Mutants of a helical minibinder against a DM2 domain-containing protein

This site on a DM2 domain-containing protein poses a mixed chemical problem. Aromatic and aliphatic side chains on its helices lie among amides and positive charges, next to a polar loop, so a binder has to cover greasy surface without stranding polar groups away from water. Here the binder is a 63-residue minibinder, and every mutation is made on it. All structures and binding effects are computed estimates that only experiment could confirm.

Target sequence: MAKTTTKSPAKDGAKSADKSTDAAAEKPAKGKKVAAPKAEGAKPNALQQPLKPSPELAAVVGEASLPRGEVVSKVWEYIKKHELQNPENKREILADDKLKKVFGKDKCTMFEMNKHLAAHLKSA

Starting binder: SLRKMMYRRNKRQDQRDLRAFQRMFRRTRAMGGSGANEARLADLHEKMISARIEIAWLDEALQ

A model of the two together, with the target as the first chain:
Amino acid sequence: MAKTTTKSPAKDGAKSADKSTDAAAEKPAKGKKVAAPKAEGAKPNALQQPLKPSPELAAVVGEASLPRGEVVSKVWEYIKKHELQNPENKREILADDKLKKVFGKDKCTMFEMNKHLAAHLKSA
Amino acid sequence: SLRKMMYRRNKRQDQRDLRAFQRMFRRTRAMGGSGANEARLADLHEKMISARIEIAWLDEALQ
Repeated sequence: MAKTTTKSPAKDGAKSADKSTDAAAEKPAKGKKVAAPKAEGAKPNALQQPLKPSPELAAVVGEASLPRGEVVSKVWEYIKKHELQNPENKREILADDKLKKVFGKDKCTMFEMNKHLAAHLKSA
Repeated sequence: SLRKMMYRRNKRQDQRDLRAFQRMFRRTRAMGGSGANEARLADLHEKMISARIEIAWLDEALQ
């Protein structure tokens, strides 16, 4: 199974296994970014790339292409305006008809929601 | 009230999550801007935005 792990990402891994993430191998590298391998063909940052919402997501955030962070912010504004958070657990989003089409289910956590939003965004 | 106690608990949770996401983001960014790191950076950034917004809403509800 030859995957695209071309470079060793860090020189030593953290040995803590207490976090829920795989933080054992994550360590700050010095250097900022060494994108020398593919500076032209690579996209600069997924954070900054405008993405076009699907029709389902566009009903919530509009049809304009937006970076992922702005999509998340606009969906949160929608959630706040329509009071779609569970008042006993604000991390839980209770989908209305529009968000149900985006989530594919009646509710999800605010972090799970980000995965659904990513599935409804395409490169412009 | 019980609602405010629940809001305070949720806020503390979100603050812990935000700090963890910020640490992971800094580590991932420091490793470089490869394509795999870009997707992870985007995911972490979105999680940080969600936590910050939730904290702000809880602060308003707790006033």

The first mutant has glutamine in place of Ser50, on the binder's second helix, and it underperforms the starting design in silico. Neither sequence can be placed reliably on the target, so there are no contacts to explain the difference. Serine stays.

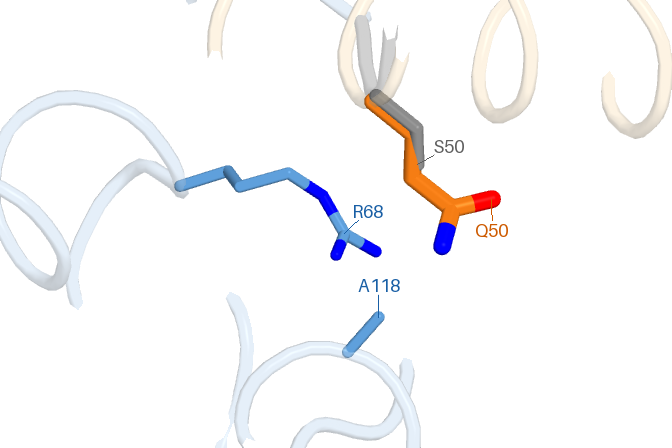
Glutamine (orange) in place of Ser50 (gray) near target Arg68 and Ala118 (blue), with the old binder overlaid on the new pose. Dashes in these pictures mark polar contacts in a single prediction; some don't hold up in repeat predictions, and the text doesn't count them.

With glutamine in place of Met6, on the first helix, predicted binding is stronger, and this becomes the best design so far. The binder now takes up a definite position on the target. Gln6 itself only grazes target Glu88, which hardly accounts for the gain.

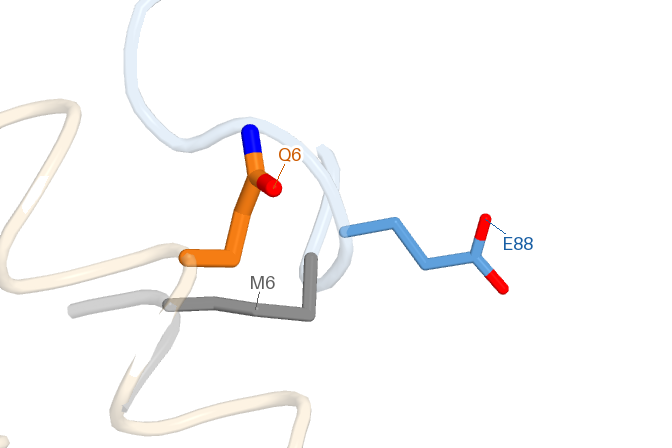
Glutamine in place of Met6, with target Glu88.

Asparagine in place of Asp17, leucine in place of Phe25 and threonine in place of Ser50 are together computed to be unfavorable. Beforehand, binder Asp17 forms a salt bridge with target Arg91 and lies against Phe111, binder Phe25 rests on target Leu47, and binder Ser50 hydrogen-bonds to target Trp76 and Asn114. The mutant has no dependable binding mode, and no single mutation can be blamed.

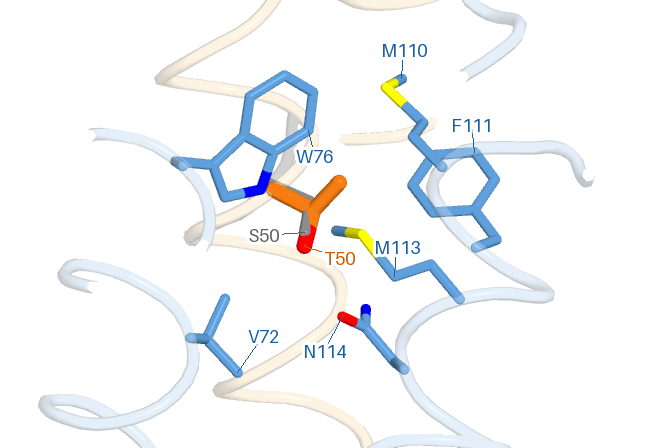
Threonine in place of Ser50, overlaid on the earlier pose, with target Trp76, Phe111 and Asn114.

Phenylalanine in place of Tyr7, proline in place of Asp17 and leucine in place of Phe25 make predicted binding far weaker. The original residues, all on the first helix, reach target Lys90, Arg91 and Leu47 respectively, whereas the mutant's placement is uncertain. Proline removes a charge and may distort the helix, but its effect is not isolated.

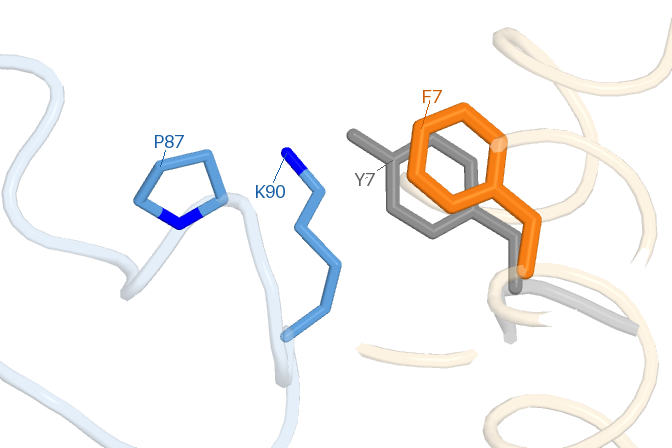
Phenylalanine in place of Tyr7, overlaid on the earlier pose, with target Pro87 and Lys90.

Alanine in place of Trp57, late in the second helix, is predicted to be severely damaging. The indole lies against target Trp76, Lys80 and Gln85, and with alanine the complex is no longer well defined. A methyl group is probably too short to engage these neighbors.

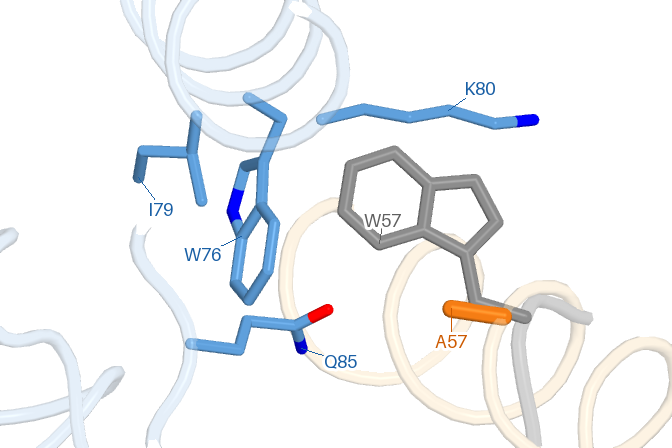
Alanine in place of Trp57, overlaid on the earlier pose, with target Trp76, Lys80 and Gln85.

The mutant with methionine in place of Ser50 underperforms badly in silico. Serine nestles against target Trp76 and Phe111 while hydrogen-bonding to Trp76 and Asn114. Methionine is longer and has no hydroxyl, which may be why the binder finds no settled position.

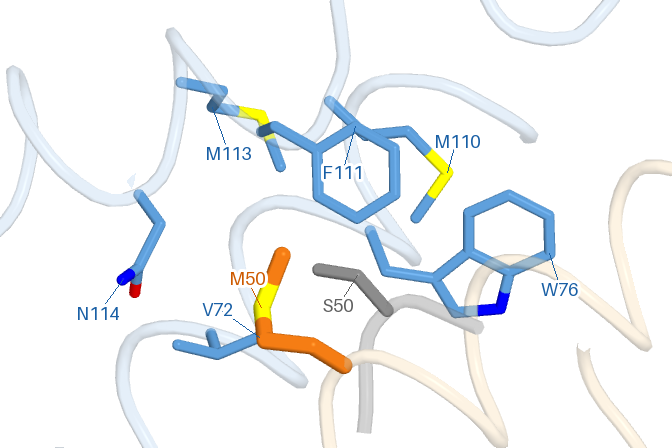
Methionine in place of Ser50, with target Trp76, Met110, Phe111 and Asn114.

Tryptophan in place of Gln13, on the first helix, gives weaker predicted binding. The glutamine lies along target Arg91, while the mutant cannot be docked with confidence. A rigid indole may fit beside that arginine less easily than a flexible amide.

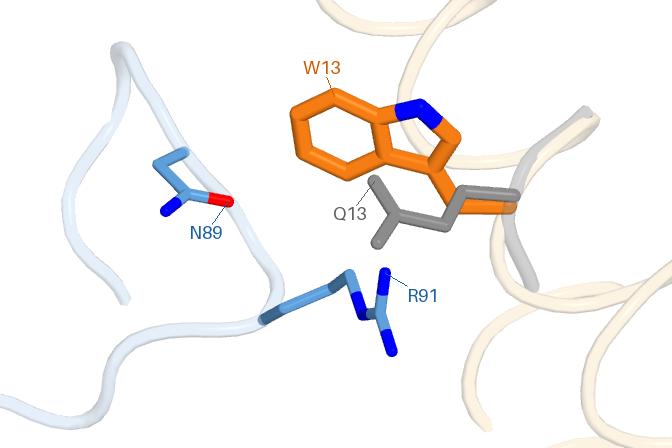
Tryptophan in place of Gln13, with target Asn89 and Arg91.

Phenylalanine in place of Ser50 is computed to be highly unfavorable. The ring cannot reproduce serine's hydrogen bonds to target Trp76 and Asn114, and no reliable complex emerges. Although the surroundings are aromatic, they seem to leave no room for another ring.

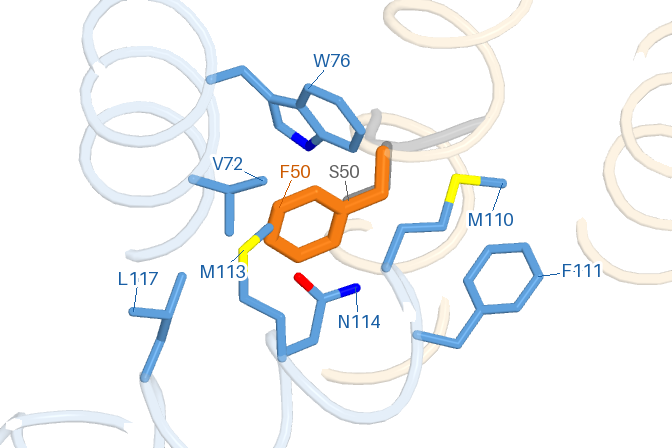
Phenylalanine in place of Ser50, overlaid on the earlier pose, with target Trp76, Phe111 and Asn114.

With glutamine in place of Asp14, on the first helix, predicted binding is much weaker. The aspartate forms a salt bridge with target Arg91, as does binder Asp17 one turn along. The neutral amide leaves the binding mode unresolved, suggesting that this charge pairing helps hold the helix in position.

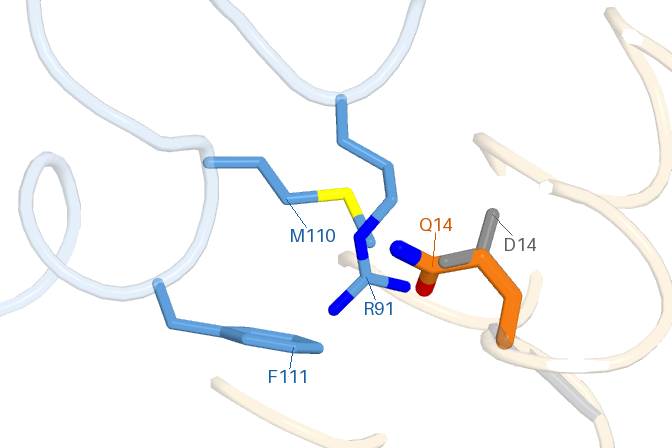
Glutamine in place of Asp14, overlaid on the earlier pose, with target Arg91, Met110 and Phe111.

Alanine in place of Glu46, on the second helix, is predicted to be advantageous and is carried forward. The glutamate touches target Arg68, Val72 and Asn114 and forms a salt bridge with the arginine. Alanine gives up that bridge but still touches Arg68 and keeps the backbone hydrogen bond to Asn114. Elsewhere, binder Glu38 gains a hydrogen bond to the backbone of the target's own Ala46, and binder Leu41 meets target Pro44, so the smaller residue may let the helix seat better.

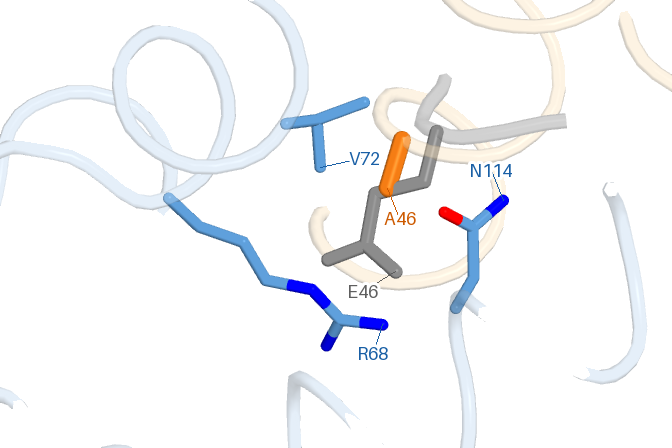
Alanine in place of Glu46, with target Arg68, Val72 and Asn114.

A mutant combining histidine in place of Asp43, isoleucine in place of Lys47 and asparagine in place of Ser50 greatly underperforms the best design so far in silico. The replaced residues supply, in order, a salt bridge to target Arg68, contact with Phe111, and hydrogen bonds to Trp76 and Asn114. With three successive turns of the second helix altered and no trustworthy structure, the loss cannot be apportioned.

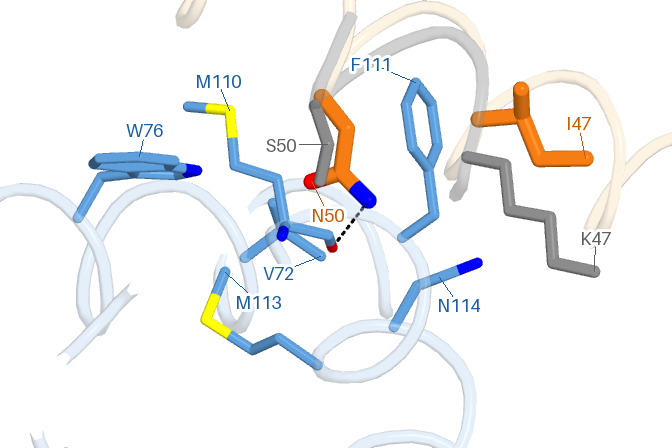
Asparagine in place of Ser50 and isoleucine in place of Lys47, with target Trp76, Phe111 and Asn114.

Alanine in place of Asp43 is computed to be unfavorable. A salt bridge with target Arg68 dwindles to a glancing contact, so the negative charge appears useful at this position.

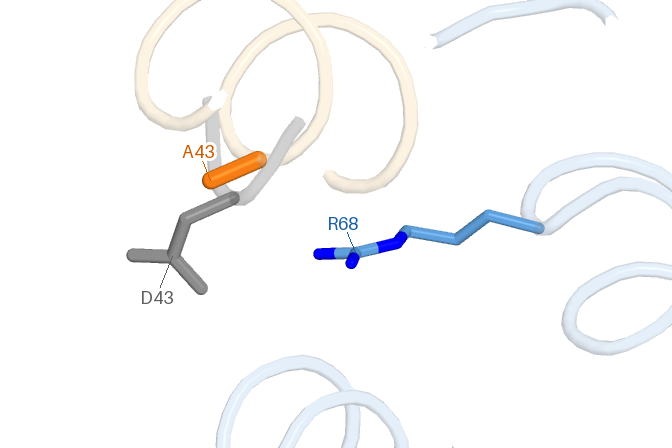
Alanine in place of Asp43, with target Arg68.

Asparagine in place of Asp17, lysine in place of Arg29 and glutamate in place of Ala46 are jointly predicted to be very damaging. Binder Arg29 only brushes target Gly41, but the other mutations remove a charge paired with target Arg91 and restore the less favored glutamate beside target Arg68. Those two are plausible causes, though the mutant's placement is too uncertain to tell.

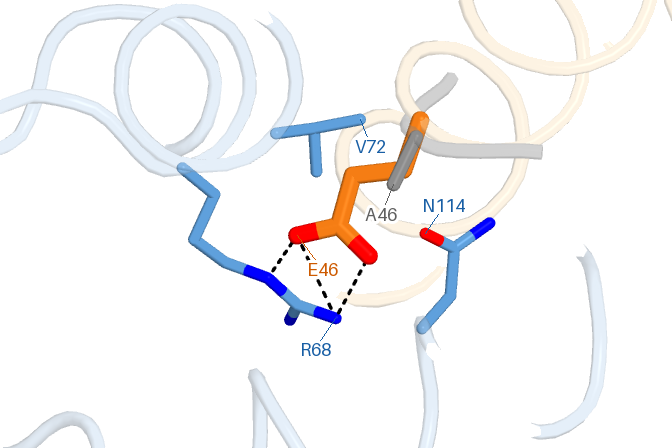
Glutamate in place of binder Ala46, with target Arg68, Val72 and Asn114.

Leucine in place of Phe25, now on its own, weakens predicted binding. The ring reaches target Leu47, whereas leucine makes no lasting contact. The links from binder Glu38 and Leu41 to target Ala46 and Pro44 also disappear, suggesting that the ring supports this whole end of the interface.

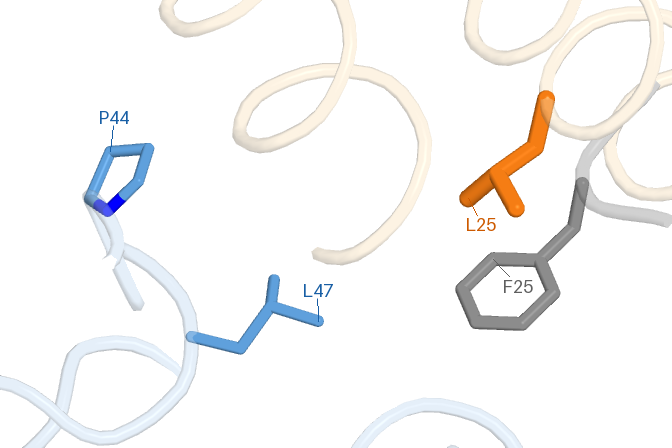
Leucine in place of Phe25, with target Pro44 and Leu47.

The mutant with asparagine in place of Trp57 outperforms the best design so far by a wide margin in silico and replaces it. Broad contact with target Trp76, Lys80 and Gln85 gives way to a hydrogen bond with Gln85, and binder Tyr7 gains one to the backbone of target Pro87. Asparagine seems to offer reach that alanine lacks without the bulk of an indole.

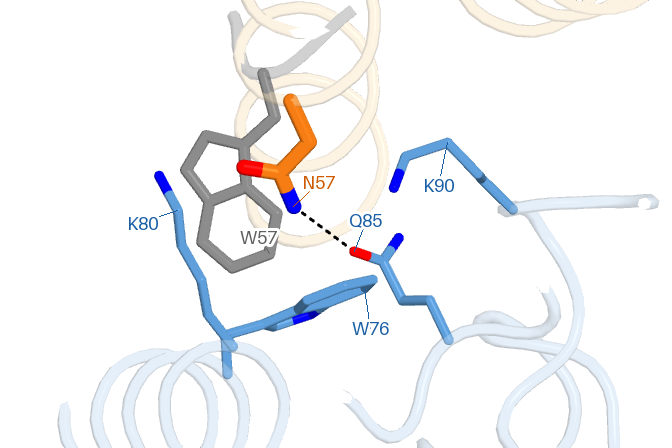
Asparagine in place of Trp57, with target Trp76, Lys80, Gln85 and Lys90.

Asparagine in place of Glu54, one turn back along the second helix, is computed to be favorable and is kept. Both residues hydrogen-bond to target Gln85 and touch Met110, but asparagine also meets Trp76 and bonds to the backbone of Lys90, a residue the glutamate merely leans on. Binder Asn10 gains a bond to that backbone too. The shorter, neutral side chain probably fits more neatly against the target's loop.

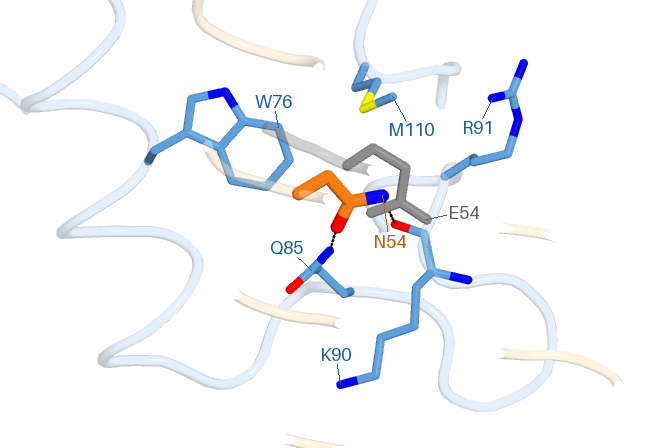
Asparagine in place of Glu54, with target Trp76, Gln85, Lys90 and Met110.

With tyrosine in place of binder Ala46, predicted binding is far weaker. Alanine at this stage rests on target Asn114, while tyrosine also reaches Arg68, Val72 and Ala118. However, binder Arg3 and Tyr7 lose contacts with target Pro87, and binder Glu38 leaves target Pro44. The ring may win its local contacts by levering the rest of the binder out of position.

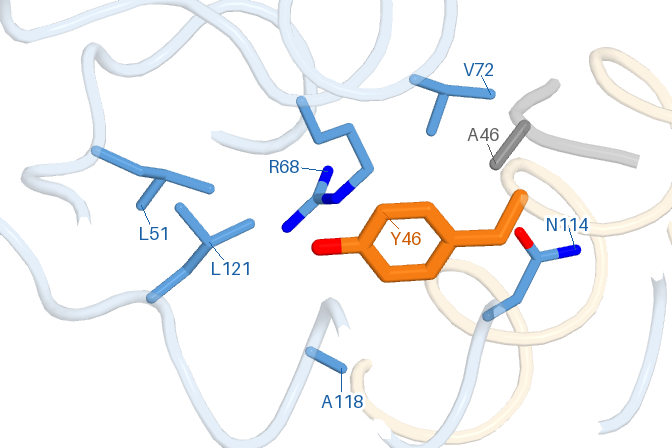
Tyrosine in place of binder Ala46, with target Arg68, Val72, Asn114 and Ala118.

Leucine in place of Asn57 is predicted to be tolerated, with essentially no change, so asparagine stays. The hydrogen bond to target Gln85 is exchanged for packing against Trp76 and Lys80, while binder Tyr7 and Glu38 lose bonds to the target backbone. The new packing presumably offsets those losses, hinting that size matters more than polarity here.

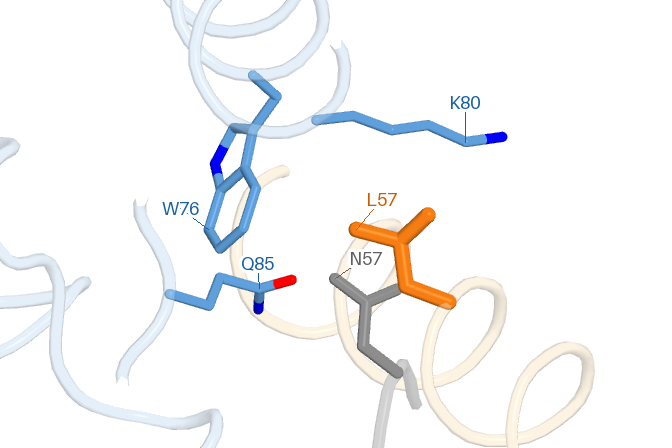
Leucine in place of Asn57, with target Trp76, Lys80 and Gln85.

Isoleucine in place of Arg3, glutamine in place of Asn10 and asparagine in place of Lys47 together give stronger predicted binding, and all are retained. Binder Arg3 touches target Pro87 and forms a salt bridge with Glu88, while isoleucine only skims both. Binder Gln10 keeps the bond to the backbone of target Lys90, adds one to that of Glu88 and touches Asn89. Binder Asn47 stays against target Phe111 and adds a hydrogen bond to Asn114. Meanwhile binder Ser50 picks up target Met110, and binder Asn54 loses its bond to target Lys90. The added hydrogen bonds may explain the gain, but no one mutation can take the credit.

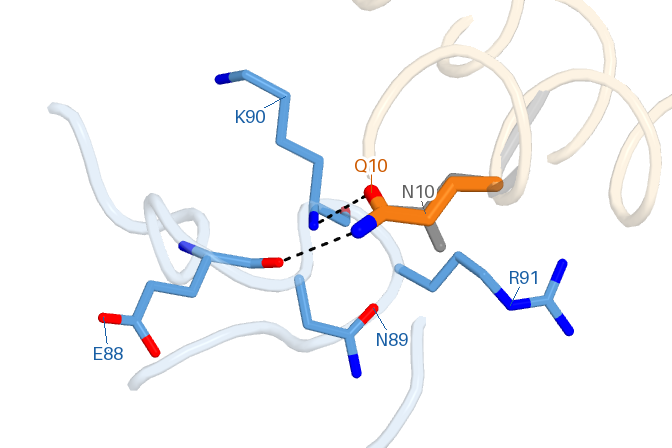
Glutamine in place of Asn10, with target Glu88, Asn89, Lys90 and Arg91 and the old binder overlaid on the new pose.

That mutant is the best of the series. It has a confidently modeled interface and far outperforms the start in silico, differing from it by Ile3, Gln6, Gln10, Ala46, Asn47, Asn54 and Asn57.

Final binder: SLIKMQYRRQKRQDQRDLRAFQRMFRRTRAMGGSGANEARLADLHANMISARINIANLDEALQ

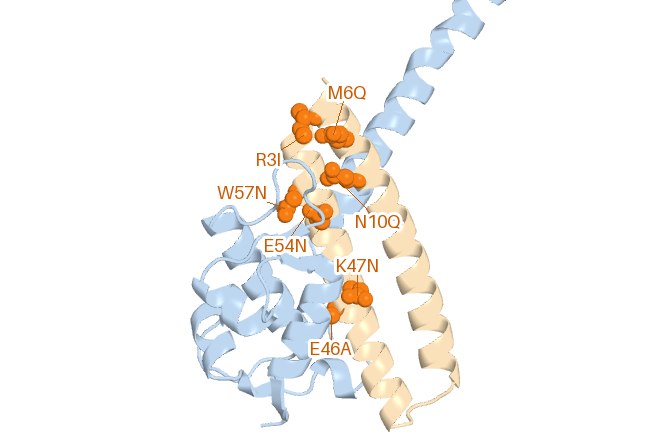
The final complex, with the target pale blue, the binder pale orange and the side chains that differ from the start as orange spheres.

On the binder's first helix, the predictions favor acidic residues facing target Arg91, most clearly Asp14 and probably Asp17, which is mutated only in combinations. Alongside them, they prefer glutamine to tryptophan at 13, and phenylalanine to leucine at 25, where the ring reaches target Pro44 and Leu47. In the final model, binder Phe21 covers target Phe111, and binder Tyr7 and Gln10 hydrogen-bond to the backbone of the target's loop.

On the second helix, they favor aspartate at 43 opposite target Arg68, a small alanine at 46, and serine at 50 to bond with target Trp76 and Asn114, flanked by binder Ile49 and Ile53 for nonpolar contact. Compact amides suit position 54 and, less certainly, 47, while 57 does best with a mid-sized residue such as asparagine or leucine. They argue against bulk at 46 or 50, either extreme of size at 57, and removing the charge at 14 or 43. For all its exposed aromatic surface, this target is predicted to prefer modest, often polar side chains along the second helix, with well-placed acids to meet its arginines.